Nanobody variants against a bacterial anti-sigma factor antagonist

The target is a bacterial anti-sigma factor antagonist: MTYKITEEDNISTIFLDGEIDMDKTDEVKGVIFPVIDSGKNVALNLSNVQYMDSSGISVLIESHQKALEKGTKLVIKDVSKSVLKVIMMAKLEQILNLE

The starting nanobody is: QVQLVESGGGLVQAGGSLRLSCAASGRTFPFAWMGWYRQAPGKQRELVAAILRAVIPYYGDFVKGRFTISRGNAKNTVYLQMNSLSVEDTAVYYCAASDDFDFLAFILGGGGSAYWGQGTQVTVSS

Backbone model:
């Protein structure tokens, strides 16, 4: 399944959906990383992501680091209540840029 | 071939400070993260602090501002400055590093693939 991407004002918004687990991480990286590597600012919209495990969370952390190394921004938007609970329990606001 | 070597452990009185160092050999490019775990007798190993290649620190809840992780000028060297030590901080402290963003494995579950040092003992006496 290909994730929707929209472009506005030098920001690429990638709409993730479903359950992001070990079986999905390669596909998700394959969508996110090329956009970051091209030097674009990225917003990850997680409003339709019902679940993430540690593999999914690691993709968010790796994406954030890649953007910083590229000198671009990565923001995570509209995190669902279930995923937000995991993020806050693990204190990941120390790393991730949530909006 | 990658080896992590810790130093700086020892015996200190409560309220005191120690600085741990860890240097990696056998590799010239940086890891995705390096960090420190600790294990007290009869307890599970727990994450103390991690620092990403982009110099973003992460701290376990029990740290509460008392410890500071930093990278050295060398690409694969990290330090842990530990202040306001208490008896509860007595443990073996292990350096860890990996290219997988798995430093939260003890919190979130899942597998880790980190390299580990041999550990350095920190003992805090009252």
């Amino acid at each position: 399944m290909t994730y929707k991407i929209t472009e506005e004002d030098n920001i690429s918004t990638i709409f993730l959906d479903g359950e992001i687990d070990m079986d999905k991480t390669d596909e998700v990286k394959g969508v996110i990383f090329p956009v970051i590597d091209s030097g674009k600012n990225v917003a990850l919209n997680l409003s339709n992501v019902q679940y993430m495990d540690s593999s999914g969370i690691s993709v968010l952390i790796e994406s954030h680091q890649k953007a910083l190394e590229k000198g671009t921004k990565l923001v995570i938007k509209d995190v669902s209540k279930s995923v937000l609970k995991v993020i806050m329990m693990a204190k990941l606001e120390q790393i991730l840029n949530l909006e | 071939q990658v080896q992590l070597v810790e130093s700086g452990g020892g015996l200190v009185q409560a309220g005191g400070s120690l600085r741990l160092s860890c240097a990696a050999s056998g590799r010239t490019f940086p890891f995705a993260w390096m960090g420190w775990y600790r294990q007290a007798p009869g307890k599970q190993r727990e994450l103390v602090a991690a620092i990403l290649r982009a110099v973003i620190p992460y701290y376990g809840d029990f740290v509460k501002g008392r410890f500071t992780i930093s990278r050295g000028n060398a690409k694969n060297t990290v330090y842990l400055q530990m202040n306001s030590l208490s008896v509860e901080d007595t443990a073996v402290y292990y350096c860890a590093a990996s290219d997988d963003f798995d430093f939260l494995a003890f919190i979130l579950g899942g597998g880790g693939s980190a390299y580990w040092g041999q550990g350095t003992q920190v003992t805090v006496s009252s």

Every structure and every verdict on binding here comes from prediction, not measurement.

Problem 1. The template, meaning the best design so far, is initially the starting nanobody. True or false: phenylalanine in place of its Ile56, in CDR2, is predicted to improve binding.

Solution. False; the design is predicted to underperform badly. Ile56 rests against the target's Leu68 and Ile95, whereas the phenylalanine design cannot be placed reliably on the target. Both side chains are hydrophobic, so the ring is probably too large or the wrong shape.

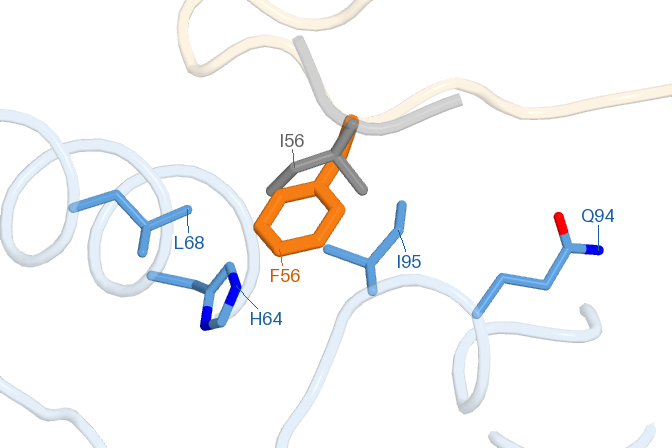
Phenylalanine (orange) in place of the binder's Ile56 (gray), with target residues His64, Leu68, Gln94 and Ile95 in blue. These views use one predicted model apiece and draw its polar contacts as dashes; the text counts only contacts that most of the models share.

Problem 2. Which direction does predicted affinity move with leucine in place of the same Ile56?

Solution. Downward. Leucine still meets the target's Leu68 and Ile95, but elsewhere the binder's Asp61 stops packing against target Lys91, and its Leu104 trades target Leu92 for Ser54. Taken with phenylalanine, this suggests a site fitted to isoleucine's branching. Ile56 stays.

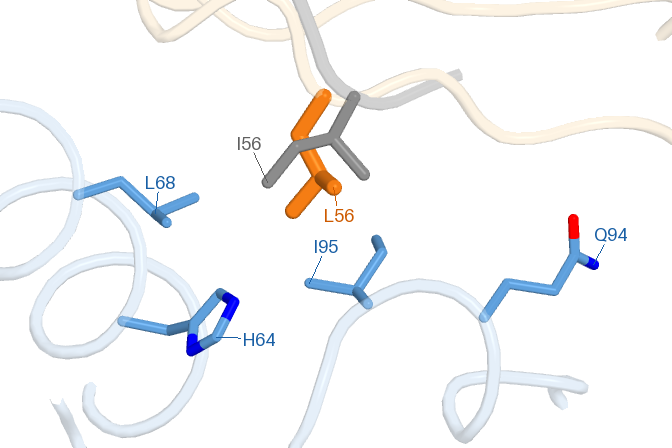
Leucine in place of Ile56, near the target's Leu68 and Ile95.

Problem 3. How does asparagine in place of Arg53, in CDR2, change predicted affinity?

Solution. It probably lowers it sharply. Arg53 forms a salt bridge with the target's Glu69 and meets target Gln65 through packing and a backbone hydrogen bond. With asparagine, no convincing complex emerges, plausibly because a short, neutral side chain cannot supply the charge pair. The template stands.

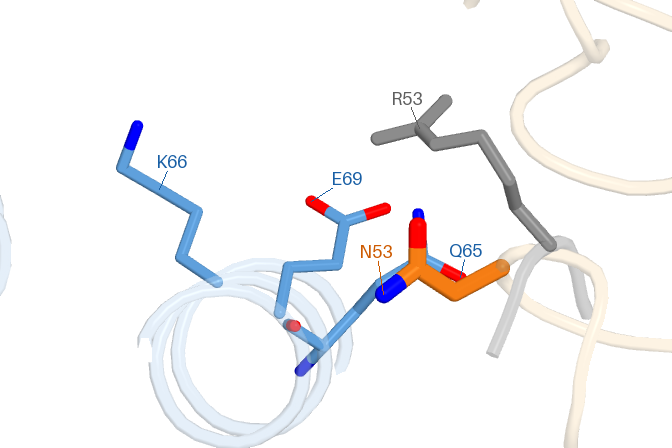
Asparagine in place of Arg53, overlaid on the template's pose beside target Gln65 and Glu69.

Problem 4. Is modelled binding impaired by proline in place of Ile107, in CDR3?

Solution. Yes, severely. Ile107 lies against the target's Ala90, while the proline design has no dependable binding position. Proline shrinks the hydrophobic side chain and restricts the backbone, and either could be responsible. The change is dropped.

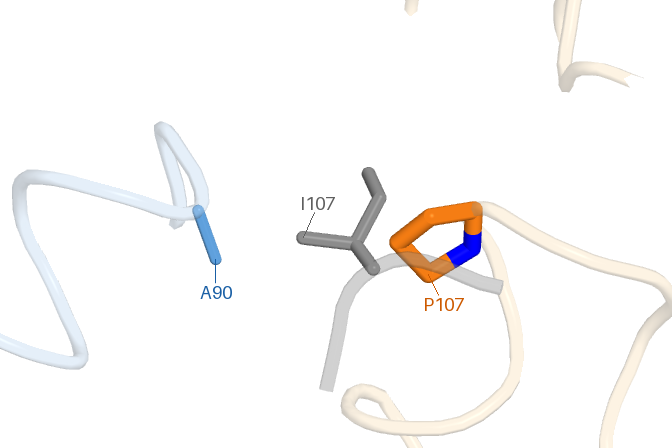
Proline in place of Ile107, overlaid on the template's pose beside target Ala90.

Problem 5. True or false: with glycine in place of Ala54, in CDR2, the design is expected to bind better than the template.

Solution. False; it is expected to do worse. Ala54 sits against the target's Gln65 and hydrogen-bonds to it through the backbone. With glycine, the binding arrangement becomes uncertain. Losing the methyl group may cost packing and loosen the loop, and alanine is retained.

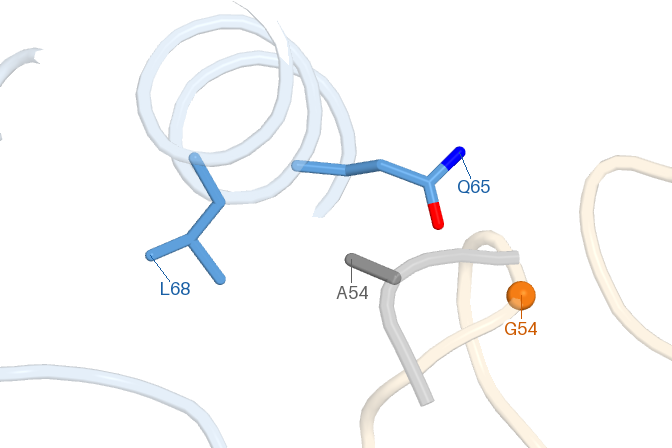
Glycine in place of Ala54, overlaid on the template's pose near target Gln65 and Leu68.

Problem 6. Which way does computed affinity move with tryptophan in place of Tyr58, in CDR2?

Solution. Upward, and this design becomes the template. Tyrosine hydrogen-bonds to the backbone of target Ala90 and lies against Ala90, Lys91, Gln94 and Ile95. Tryptophan keeps the last three packing partners and hydrogen-bonds to the backbones of both Ala90 and Lys91. Its broad ring and NH donor seem to suit this edge of a target loop.

Meanwhile, the binder's Phe103 takes over target Leu92 from its Leu104, which now meets target Ser54, and its Phe101 loses a backbone hydrogen bond to target Ser58.

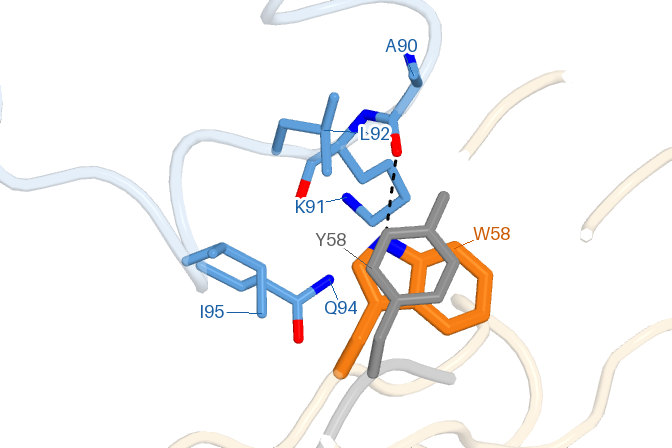
Tryptophan in place of Tyr58, among the target's Ala90, Lys91, Gln94 and Ile95.

Problem 7. How does tyrosine in place of Ala32, in CDR1, change expected affinity?

Solution. It probably lowers it greatly, so alanine stays. Ala32 has no lasting contact with the target, and tyrosine only grazes target Glu62. The binder's Phe101 leaves target Gln65, although other contacts form. The large ring may crowd neighboring loops while offering the target little.

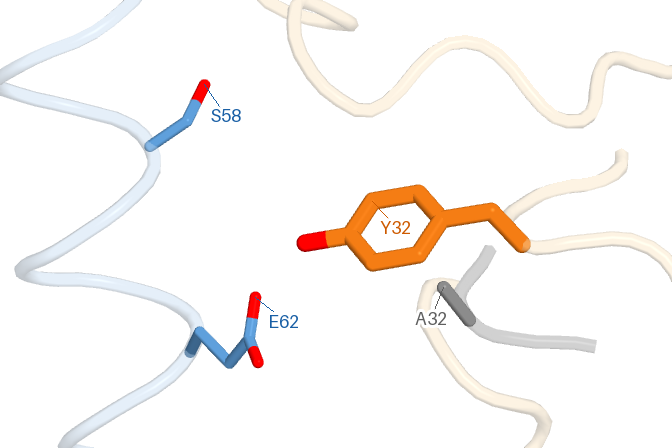
Tyrosine in place of Ala32, near the target's Ser58 and Glu62.

Problem 8. Is predicted binding impaired by glycine in place of Phe101, in CDR3?

Solution. Yes. The phenylalanine ring covers the target's Glu62 and Gln65, whereas glycine merely brushes target Ser58. The binder's Arg53 also exchanges its salt bridge to target Glu69 for a hydrogen bond to Gln65. The ring likely helps by covering the nonpolar stems of polar side chains, and it is kept.

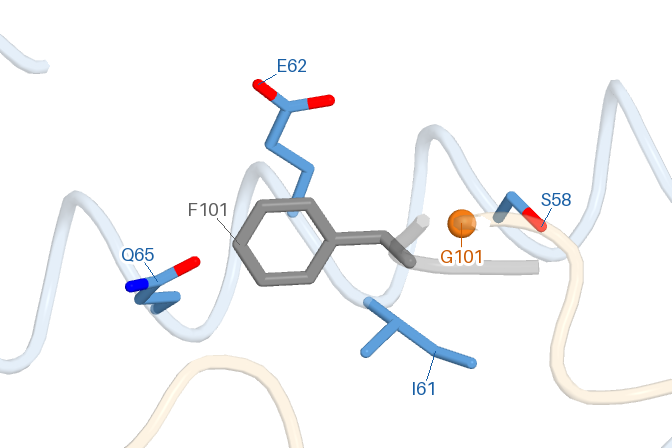
Glycine in place of Phe101, facing the target's Ser58, Ile61, Glu62 and Gln65.

Problem 9. True or false: asparagine in place of Leu52, in CDR2, gives better modelled binding than the template.

Solution. False; it falls far short. In the template, Leu52 nestles against the target's Ile61 and Ile95. With asparagine, the nanobody finds no well-defined position. A polar amide is presumably a poor partner for these hydrophobic residues, and the change is discarded.

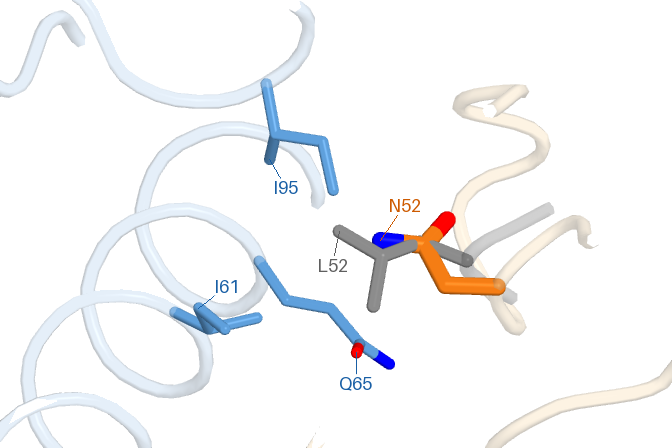
Asparagine in place of Leu52, near the target's Ile61, Gln65 and Ile95.

Problem 10. Which direction does predicted affinity take with glutamate in place of the binder's Arg53?

Solution. Steeply downward, leaving the template as it is. Arginine pairs with the target's Glu69, while the glutamate design yields no trustworthy complex. Like charges may repel here, but neutral asparagine also fares badly, so the shared cause is more likely the loss of a long, positive side chain.

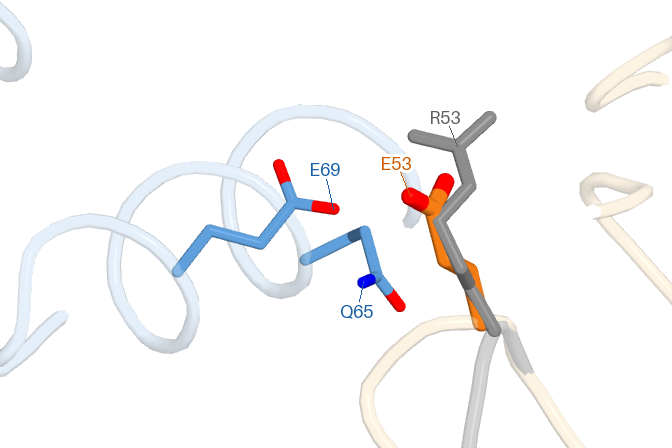
Glutamate in place of Arg53, overlaid on the template's pose beside target Gln65 and Glu69.

Problem 11. How does tyrosine in place of Pro57, in CDR2, change computed affinity?

Solution. It probably lowers it a great deal. Either residue only skims the target's Gln94 and Ile95. Elsewhere, however, the binder loses its Arg53 salt bridge, the bond from its Trp58 to the backbone of target Lys91, and its Phe101 contact with target Gln65. Proline may hold CDR2 in shape, and it stays.

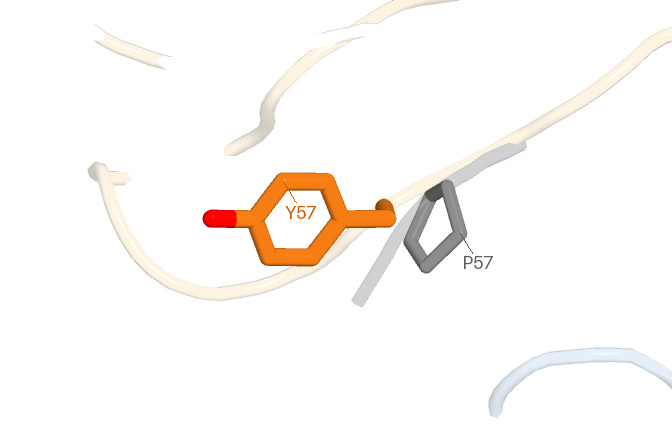
Tyrosine in place of Pro57, with no target residue close enough to draw.

Problem 12. Is modelled binding impaired by phenylalanine in place of the binder's Leu52?

Solution. Not at all; it is enhanced. Phenylalanine keeps leucine's contacts with target Ile61 and Ile95 and also reaches Gln65. The binder's Arg53 now packs against target Glu69, though its Phe103 leaves target Leu92. Together with the asparagine result, this suggests a hydrophobic space that a ring fills better. Phe52 joins Trp58 in the template.

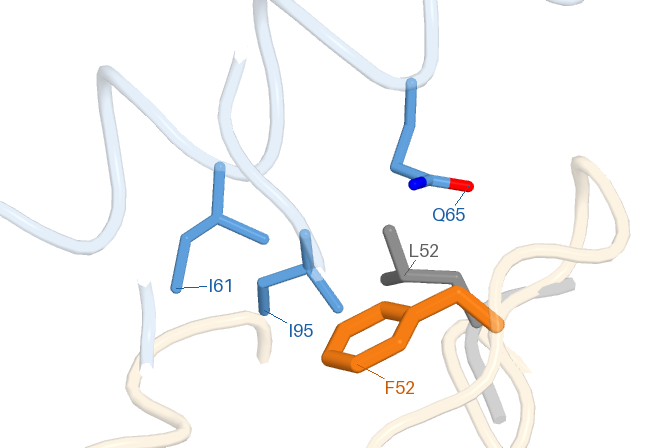
Phenylalanine in place of Leu52, near the target's Ile61, Gln65 and Ile95.

Problem 13. True or false: with tryptophan in place of Phe103, in CDR3, the design is predicted to outperform the template.

Solution. False, by a wide margin. Phe103 contacts the target's Ile95. Tryptophan adds target Ser58, Ile61 and Leu92, with a backbone hydrogen bond to Ser58. Yet the binder's Arg53, Ala54 and Phe101 lose packing against target Glu69, Leu68 and Ile61, respectively. The bigger ring may gain its contacts by displacing others. Phenylalanine remains.

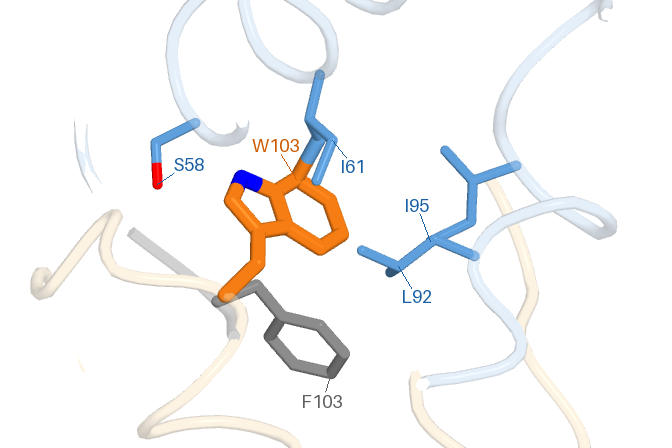
Tryptophan in place of Phe103, among the target's Ser58, Ile61, Leu92 and Ile95.

Problem 14. With Phe52 now in the template, which way does expected affinity move with tyrosine in place of its Ala32?

Solution. Far downward again, and the change is set aside. Where alanine makes no steady contact, tyrosine scarcely reaches the target's Ser58 and Glu62. Despite gains elsewhere, the binder's Ala54 loses its hold on target Gln65 and Leu68. Both templates appear to lack room for this ring.

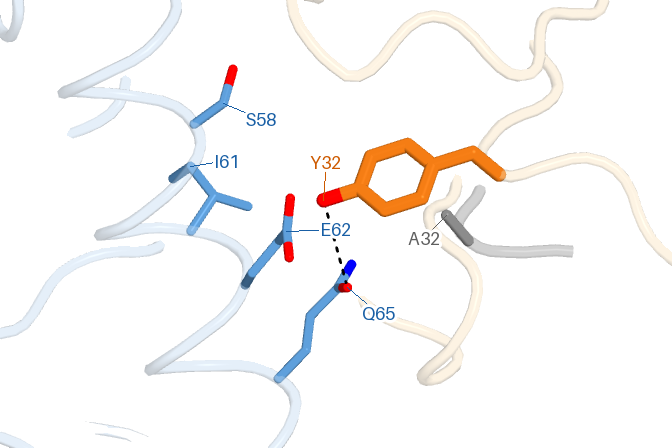
Tyrosine in place of Ala32, near the target's Ser58, Ile61, Glu62 and Gln65.

Problem 15. How does glycine in place of Val55, in CDR2, change predicted affinity?

Solution. It probably raises it, and Gly55 enters the template. Neither residue has a steady target partner, and the only shift is that the binder's Phe101 leaves target Ile61, so the contacts do not explain the gain. Glycine might let the loop turn with less strain.

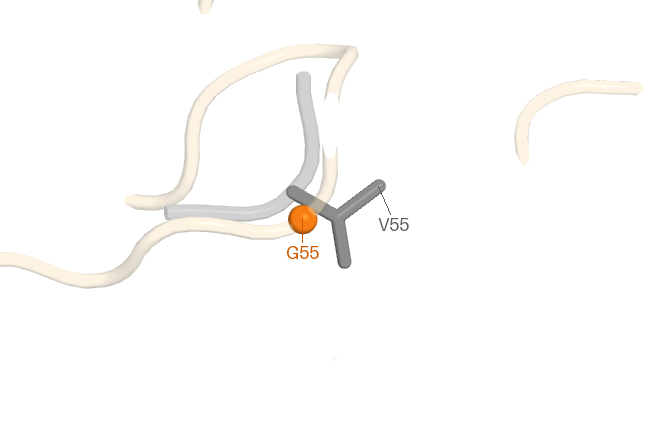
Glycine in place of Val55, with no target residue near enough to show.

Problem 16. Is computed binding impaired by asparagine in place of the binder's Pro57?

Solution. Yes, heavily, so proline is kept. Proline lightly touches the target's Gln94 and Ile95, and asparagine only Gln94. The binder's Arg53 and Trp58 actually gain contacts, leaving the drop unexplained. Since tyrosine also does poorly, proline's backbone constraint is the likeliest common factor.

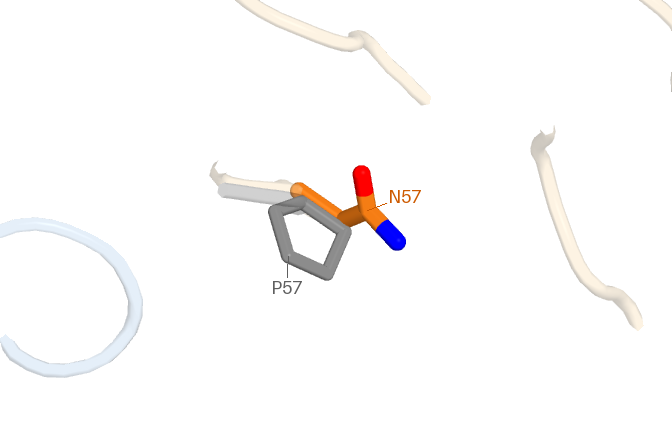
Asparagine in place of Pro57, with no target residue close enough to appear.

Problem 17. True or false: serine in place of Asp102, in CDR3, is expected to strengthen binding.

Solution. False; it is expected to weaken it greatly. Asp102 rests against the target's Ser54 and hydrogen-bonds to it, whereas serine makes only glancing contact with target Ser58. New contacts from the binder's Trp58 and Phe101 do not compensate. Serine probably lacks the reach and strong hydrogen-bond acceptance of a carboxylate, and aspartate stays.

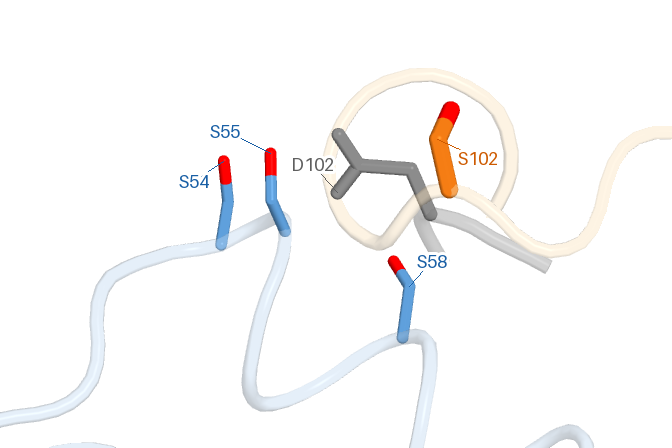
Serine in place of Asp102, near the target's Ser54, Ser55 and Ser58.

The best design overall comes from Problem 15 and carries phenylalanine in place of Leu52, glycine in place of Val55 and tryptophan in place of Tyr58. Its interface is modelled with confidence, and it is predicted to bind far better than the starting nanobody.

Its sequence is: QVQLVESGGGLVQAGGSLRLSCAASGRTFPFAWMGWYRQAPGKQRELVAAIFRAGIPWYGDFVKGRFTISRGNAKNTVYLQMNSLSVEDTAVYYCAASDDFDFLAFILGGGGSAYWGQGTQVTVSS

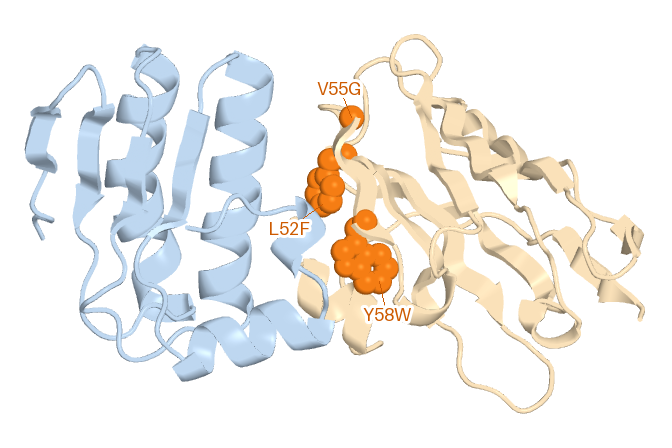
The final complex, with the target pale blue, the binder pale orange and the side chains that differ from the start as orange spheres.

The predictions favor a binder that covers the target's hydrophobic Ile61, Leu68 and Ile95 with closely fitted side chains: phenylalanine at binder positions 52 and 103, alanine at 54 and isoleucine at 56. The binder's Phe101 extends this cover over target Glu62 and Gln65, and its Ile107 over target Ala90.

Around that core, they favor specific polar partners: the binder's positive Arg53 for target Glu69, its Asp102 for target Ser54, and its Trp58 for the backbone of target Ala90 and Lys91. The binder's Tyr59 and Asp61 also engage target Gln94 and Lys91, respectively, though neither is varied here.

At binder positions that hardly meet the target, the predictions prefer Ala32, Gly55 and Pro57. They argue against asparagine at 52, losing the charge at 53 or 102, glycine at 54 or 101, proline at 107, and extra bulk at 32, 56 or 103, even when that bulk brings more contacts.